# Designing an antibody Fv against a glutaredoxin domain-containing protein

Our target was a eukaryotic glutaredoxin domain-containing protein: MSTFFRRLFYTTTPAMSEAAKQKAQKLIDENAVMVFSKSYCPYCTATKTKLKGMGAKYNVLELDQIDDGSAIQDALEKITGQRSVPNIFIGQKHIGGNSDFQALDNSESLIKAAGAL

We started from this Fv, with its heavy (HC) and light (LC) chains each numbered sequentially: VH: EVQLQESGPGLVKPGGSLSLSCAASGFNFNIRAMSWVRQTPERGLEWVAYIHYGGYTSYAPSTVKGRFTVSRDNAKNTLYLQMNSLTSEDTAVYYCAAGAPGNSAILQYWGQGTLVTVSS VL: DIQMTQSPASLSASVGDRVTITCRASENVFDALAWYQQKPGKSPKLLVYNADSLEEGVPSRFSGSGSGTDFSLTISSLQPEDFATYYCQHTFKSPATFGSGTKLEIK

Backbone model:
Amino acid sequence: MSTFFRRLFYTTTPAMSEAAKQKAQKLIDENAVMVFSKSYCPYCTATKTKLKGMGAKYNVLELDQIDDGSAIQDALEKITGQRSVPNIFIGQKHIGGNSDFQALDNSESLIKAAGAL
Amino acid sequence: EVQLQESGPGLVKPGGSLSLSCAASGFNFNIRAMSWVRQTPERGLEWVAYIHYGGYTSYAPSTVKGRFTVSRDNAKNTLYLQMNSLTSEDTAVYYCAAGAPGNSAILQYWGQGTLVTVSS
Amino acid sequence: DIQMTQSPASLSASVGDRVTITCRASENVFDALAWYQQKPGKSPKLLVYNADSLEEGVPSRFSGSGSGTDFSLTISSLQPEDFATYYCQHTFKSPATFGSGTKLEIK
Repeated sequence: MSTFFRRLFYTTTPAMSEAAKQKAQKLIDENAVMVFSKSYCPYCTATKTKLKGMGAKYNVLELDQIDDGSAIQDALEKITGQRSVPNIFIGQKHIGGNSDFQALDNSESLIKAAGAL
Repeated sequence: EVQLQESGPGLVKPGGSLSLSCAASGFNFNIRAMSWVRQTPERGLEWVAYIHYGGYTSYAPSTVKGRFTVSRDNAKNTLYLQMNSLTSEDTAVYYCAAGAPGNSAILQYWGQGTLVTVSS
Repeated sequence: DIQMTQSPASLSASVGDRVTITCRASENVFDALAWYQQKPGKSPKLLVYNADSLEEGVPSRFSGSGSGTDFSLTISSLQPEDFATYYCQHTFKSPATFGSGTKLEIK
């Protein structure tokens, strides 16, 4: 794989940026609980473990396992100010990362209100 | 330029109450979780309270024992701490701090601090 | 609560020295560790987050390392303006507790 070919796959174009923004927004809009994640991230694992332990219905996109993952992170940063993972949404509201989610005293109530419990 | 400015110093008798405020500028307050942290020479830095930009809160349970309430006004870019039933152990410098995006336990911006003295 | 143990409590060093300060968490915090610098009469300033990531504007002579429970802050060539107290803090969960601090004095 040439360096030029690798740069094309990892370089965000205007068309990739708009497509990534639409994909991220659609996932946020369509899911009561949405987690943008990387499969190797222990913070992401902690978030998913808590959601699973609550019995919450949630969707996950593993950004490290898709070609447009970096473009989606860029789009999420433009939407929320946060590029890091996990990037967590409940009821289309931006929660933040794992420490923000773990700090919520009322997380079950929020997830239930979003229709995912 | 980021600026966090706590209200001026306060002197309160034991059992009294005090309200602190923190005015924020130079960053988007509406997407930042905020914290209060206090400091004494004896106990060092102690996290006191956290408030998410959606209004969700958390408190250091052993430290504040239901006596403190954190709140925020996103329209005024202002963080508040209501402190009730104060004791001499609450004497400290109080800082407001802004959390980093994605992990608000990381305290990216700090105010100058305000001294709260609880004394007869 | 996760306890943070800093050592040493104080140390003296000369300008140009390499200095290392350590911090131990009572349980696994992965890489969720921050370091702060506090000069006399000033508020703390974030230096390092996520164990080894340098905050914008922090001189490259500062570096963090470690994971799990054992962490270090290193100043590779001590400058006169580095005279301060340094605090570690875990950033994994609430409450995000601090170490007791290390006072760095310049000889």

Every structure and binding effect described here was computed, not measured.

## 1. HC P101G

We began in CDR-H3, where P101 only grazed target G81, Q82 and S84. With glycine there, predicted binding deteriorated sharply from that of the starting design, our incumbent. No reliable pose emerged. Proline restricts the backbone, so it may have been holding the loop in shape.

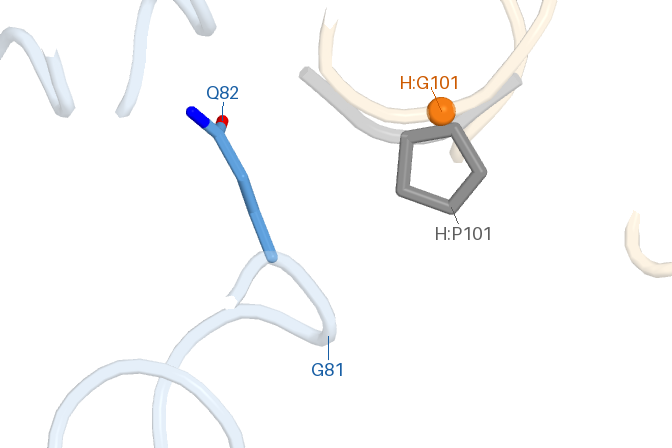
HC P101G beside target G81 and Q82, with the old side chain gray, the new one orange and target residues blue. Only one of the repeated predictions is pictured each time, with dashes for its possible hydrogen bonds; the text counts only contacts that most of the models share.

## 2. HC Y53W+S104G

In CDR-H2, Y53 hydrogen-bonded to target H94; in CDR-H3, S104 bonded to target D100. The double replacement was predicted to bind more strongly, and became the incumbent.

W53 bonded to the backbone of H94 and lay against H94, I95 and G96, while the G104 backbone bonded to S99 and D100. A broader ring and a closer-fitting loop could each have helped.

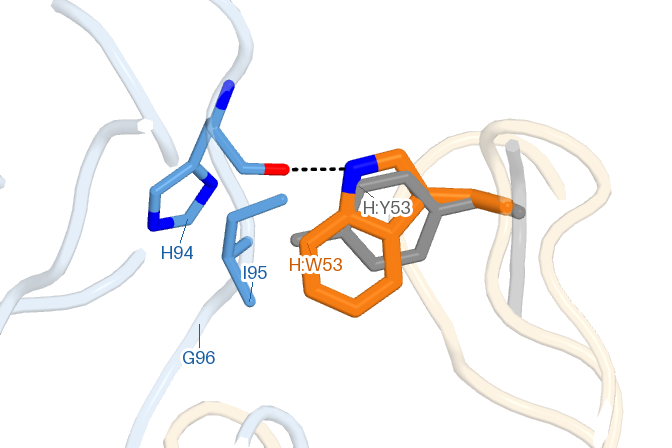
HC Y53W with target H94, I95 and G96.

## 3. LC A32G

In CDR-L1, A32 rested against target Y43 and bonded to it through the backbone. With glycine engineered in, the target was expected to find a much tighter partner, and we kept the replacement.

The backbone bond survived, and LC F92 gained contact with target P42. Removing the methyl group perhaps let this corner settle more snugly.

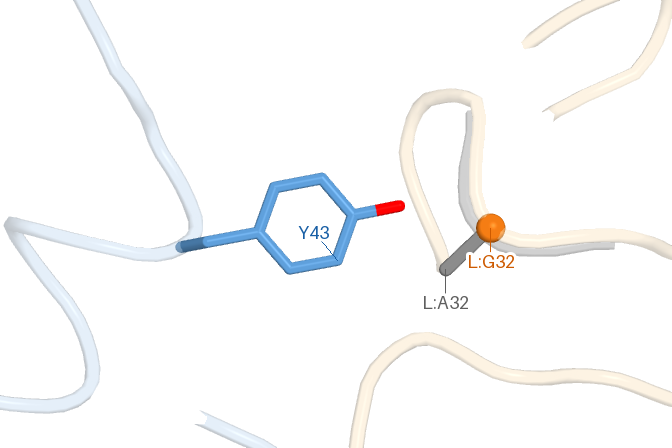
HC-partnered light chain replacement LC A32G beside target Y43.

## 4. HC S58D + LC F30Q

HC S58, in CDR-H2, touched target A103 and bonded to its backbone; LC F30, in CDR-L1, leaned on target P42. Relative to the incumbent, predicted binding fell steeply.

The variant had no dependable pose. Losing a ring against proline could have hurt, as could placing a negative charge near target D105.

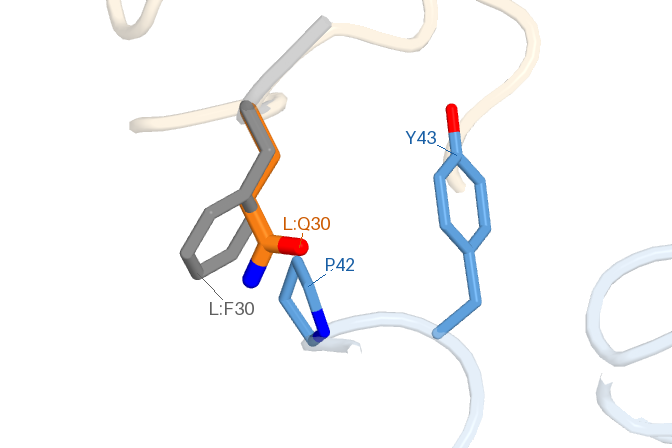
LC F30Q, laid onto the earlier design's pose, with target P42 and Y43.

## 5. HC W53S+S58N

Both positions lay in CDR-H2, W53 covering the target's H94–G96 strand and S58 holding A103. This binder was predicted to bind far more weakly than the incumbent.

S53 made no lasting contact, whereas N58 kept the A103 bond and reached D105. HC T57 lost a backbone bond to target D105, and HC G102 gained one to target G97. I would suspect the missing tryptophan, though the pair left that unproven.

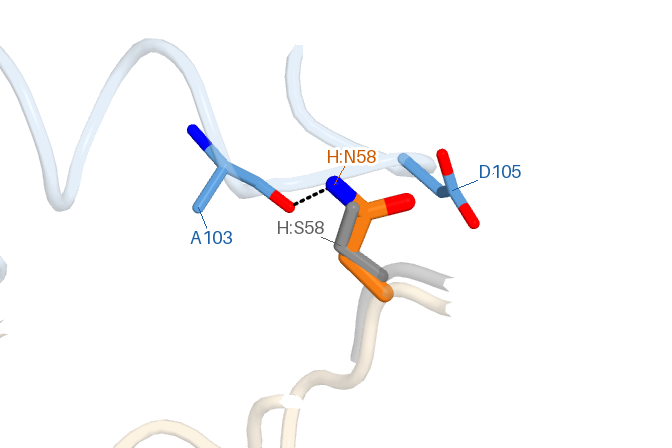
HC S58N with target A103 and D105.

## 6. HC Y50F+S58M

Y50, also in CDR-H2, bonded to target D100 and pressed against D100 and A103, while S58 bonded to the A103 backbone. Replacing both gave the target a looser predicted partner.

F50 still touched A103, and M58 touched A103 and D105, but neither hydrogen-bonded. The T57 and G102 bonds shifted as before. Nonpolar contact apparently could not make up for the lost hydroxyls.

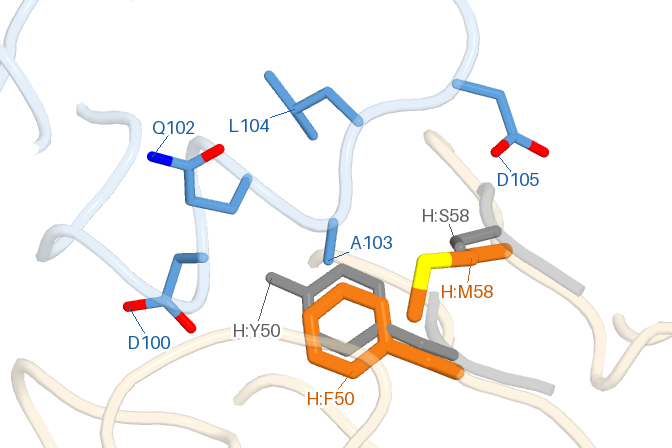
HC Y50F+S58M with target D100, A103 and D105.

## 7. HC N103D + LC F92N

In CDR-H3, N103 bonded to target S99. In CDR-L3, F92 nestled against target P42, Y43 and A46, its backbone bonding to N98. Computed binding deteriorated greatly against the incumbent.

D103 kept the S99 bond, but N92 retained only contact with Y43, and neighbouring LC K93 left target Q102. The lost aromatic packing was a plausible cause, as was a new negative charge near target D100.

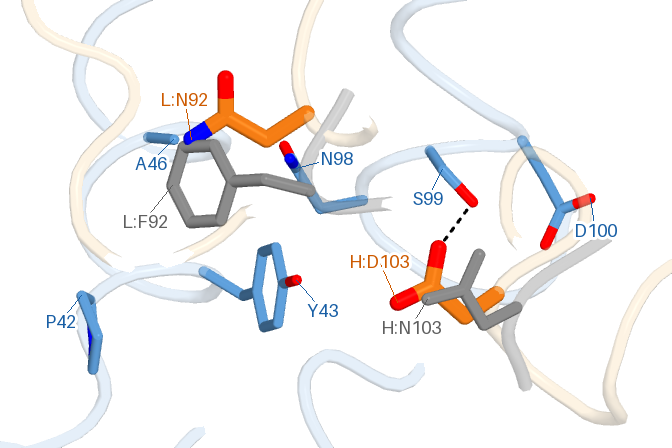
LC F92N + HC N103D with target P42, Y43, A46, N98, S99 and D100.

## 8. HC I106L

I106, in CDR-H3, had no persistent contact with the target. The leucine variant was predicted to bind about as strongly as the incumbent, which stayed. Leucine made no steady contact either, so this conservative replacement probably went unnoticed at the interface.

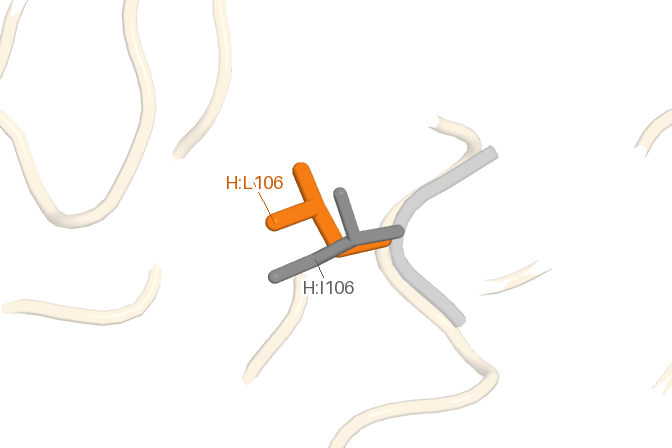
HC I106L, with no target residue near enough to draw.

## 9. HC W53H

We returned to W53, spread across target H94, I95 and G96, this time replacing it alone. Histidine made for a looser modelled partner.

H53 bonded to both the backbone and side chain of H94, yet no longer covered I95 or G96. That suggested broad coverage mattered more here than an extra hydrogen bond.

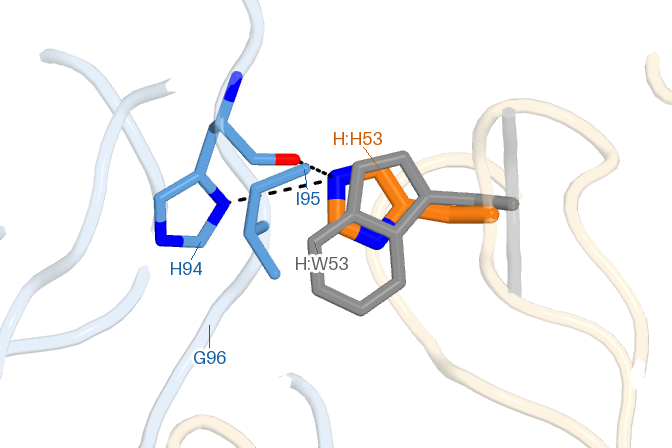
HC W53H with target H94, I95 and G96.

## 10. LC K93N

In CDR-L3, K93 lay against target Q102. With asparagine, predicted binding improved, giving us a new incumbent. N93 touched the same glutamine, so the contacts did not explain the gain.

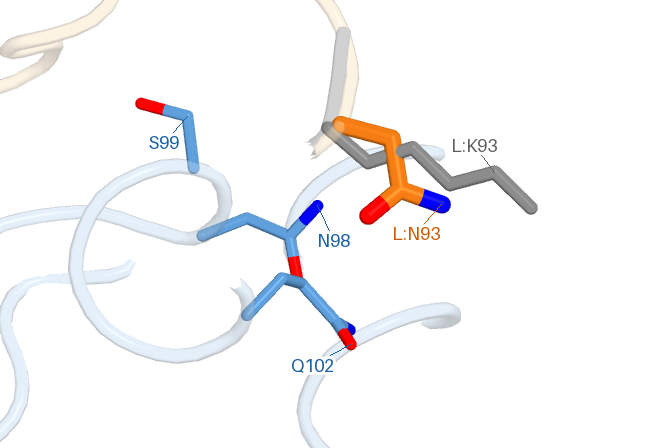
LC K93N with target N98, S99 and Q102.

## 11. HC A33R

A33, in CDR-H1, only brushed target D100. The arginine variant was computed to bind about as well as the incumbent, and was not carried forward.

R33 formed a salt bridge with D100, but HC Y50 lost its hold on that aspartate and HC T57 its bond to D105. The new interaction seemed merely to displace existing ones.

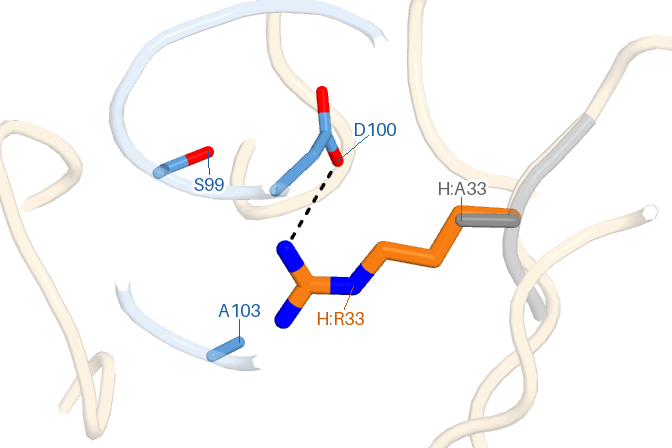
HC A33R with target S99, D100 and A103.

## 12. HC Y50A + LC F30L

HC Y50 engaged target D100 and A103, and LC F30 sat against target P42. With both replaced, the target was expected to find a looser partner.

A50 lost steady contact, while L30 touched P42 and Y43. LC T91 gained a backbone bond to target S99, but HC T57 and S58 lost their bonds and LC F92 slipped off P42. Removing the tyrosine may have unsettled CDR-H2, though leucine could have shared the blame.

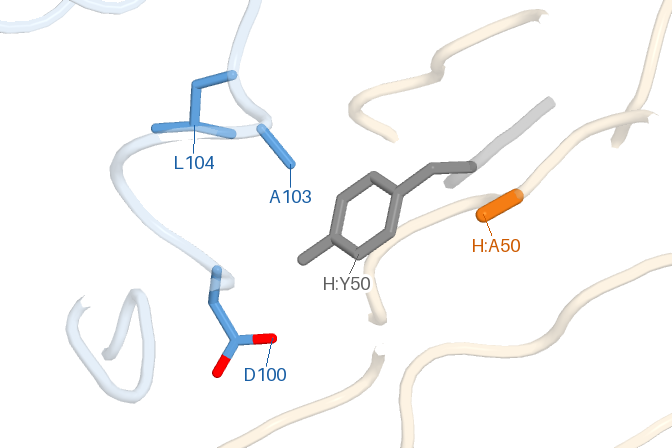
HC Y50A with target D100, A103 and L104.

## 13. HC G104N

G104, in CDR-H3, bonded to target D100 through its backbone. Asparagine weakened predicted binding relative to the incumbent.

N104 kept that bond and even added a side-chain bond and packing against D100. The contacts alone did not account for the decline; perhaps the loop needed a shape that glycine adopts more easily.

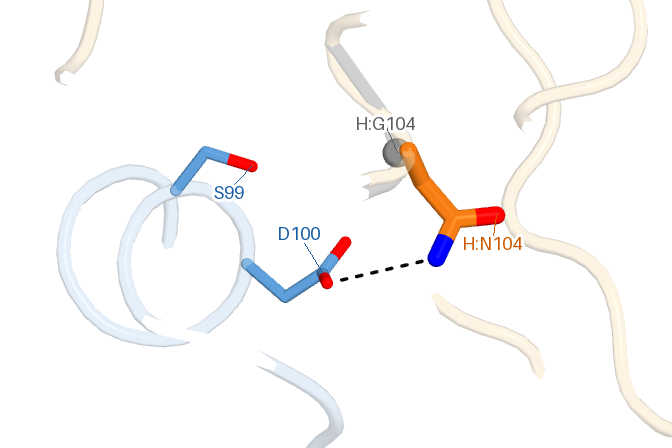
HC G104N with target S99 and D100.

## 14. HC G102Q

G102, in the same loop, skimmed target Q82, S84, G97 and D100. The glutamine variant was predicted to bind far more weakly than the incumbent.

Q102 of the HC made a backbone bond to target S84, and HC S58 gained a bond to target D105. Neither explained the drop, but a long side chain may have crowded this close approach.

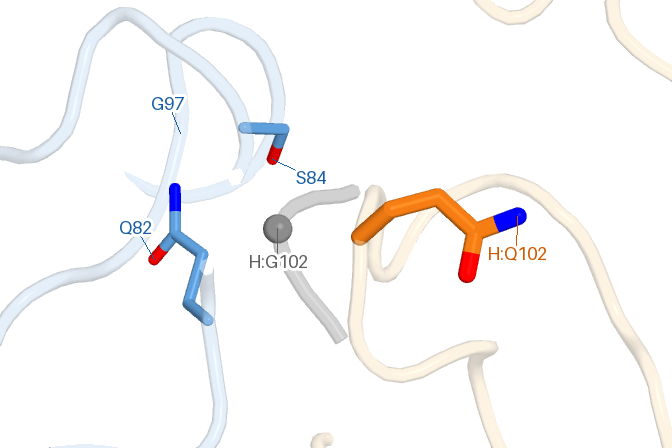
HC G102Q with target Q82, S84 and G97.

## What the predictions favored

The best design carried HC Y53W+S104G and LC A32G+K93N, and was predicted to bind far better than the start, with a confidently modelled interface.

Its sequence was: VH: EVQLQESGPGLVKPGGSLSLSCAASGFNFNIRAMSWVRQTPERGLEWVAYIHWGGYTSYAPSTVKGRFTVSRDNAKNTLYLQMNSLTSEDTAVYYCAAGAPGNGAILQYWGQGTLVTVSS VL: DIQMTQSPASLSASVGDRVTITCRASENVFDGLAWYQQKPGKSPKLLVYNADSLEEGVPSRFSGSGSGTDFSLTISSLQPEDFATYYCQHTFNSPATFGSGTKLEIK

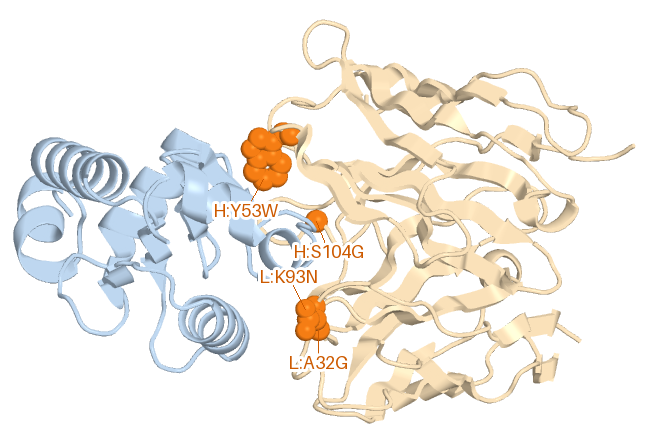
The final complex, with the target pale blue, the binder pale orange and side chains that differ from the start as orange spheres.

So what did this target want? The predictions favored a broad aromatic, HC W53, over its H94–G96 strand, with HC H52 bonding to the backbone there. Around target S99, D100 and A103, they favored keeping the neutral hydrogen-bonding side chains of HC N103, Y50 and S58. At target P42 and Y43, they favored retaining the rings of LC F30 and F92, alongside the bond from LC D31. Apart from W53, the evidence for these preferences came from paired replacements or from contacts alone.

They also favored glycine at LC 32, HC 102 and HC 104, proline at HC 101, and asparagine over lysine at LC 93. The things to avoid were shrinking the contacting aromatics, loosening CDR-H3 or filling its glycine positions, and possibly adding acids near target D100 and D105. An extra hydrogen bond or salt bridge was no guarantee of better predicted binding.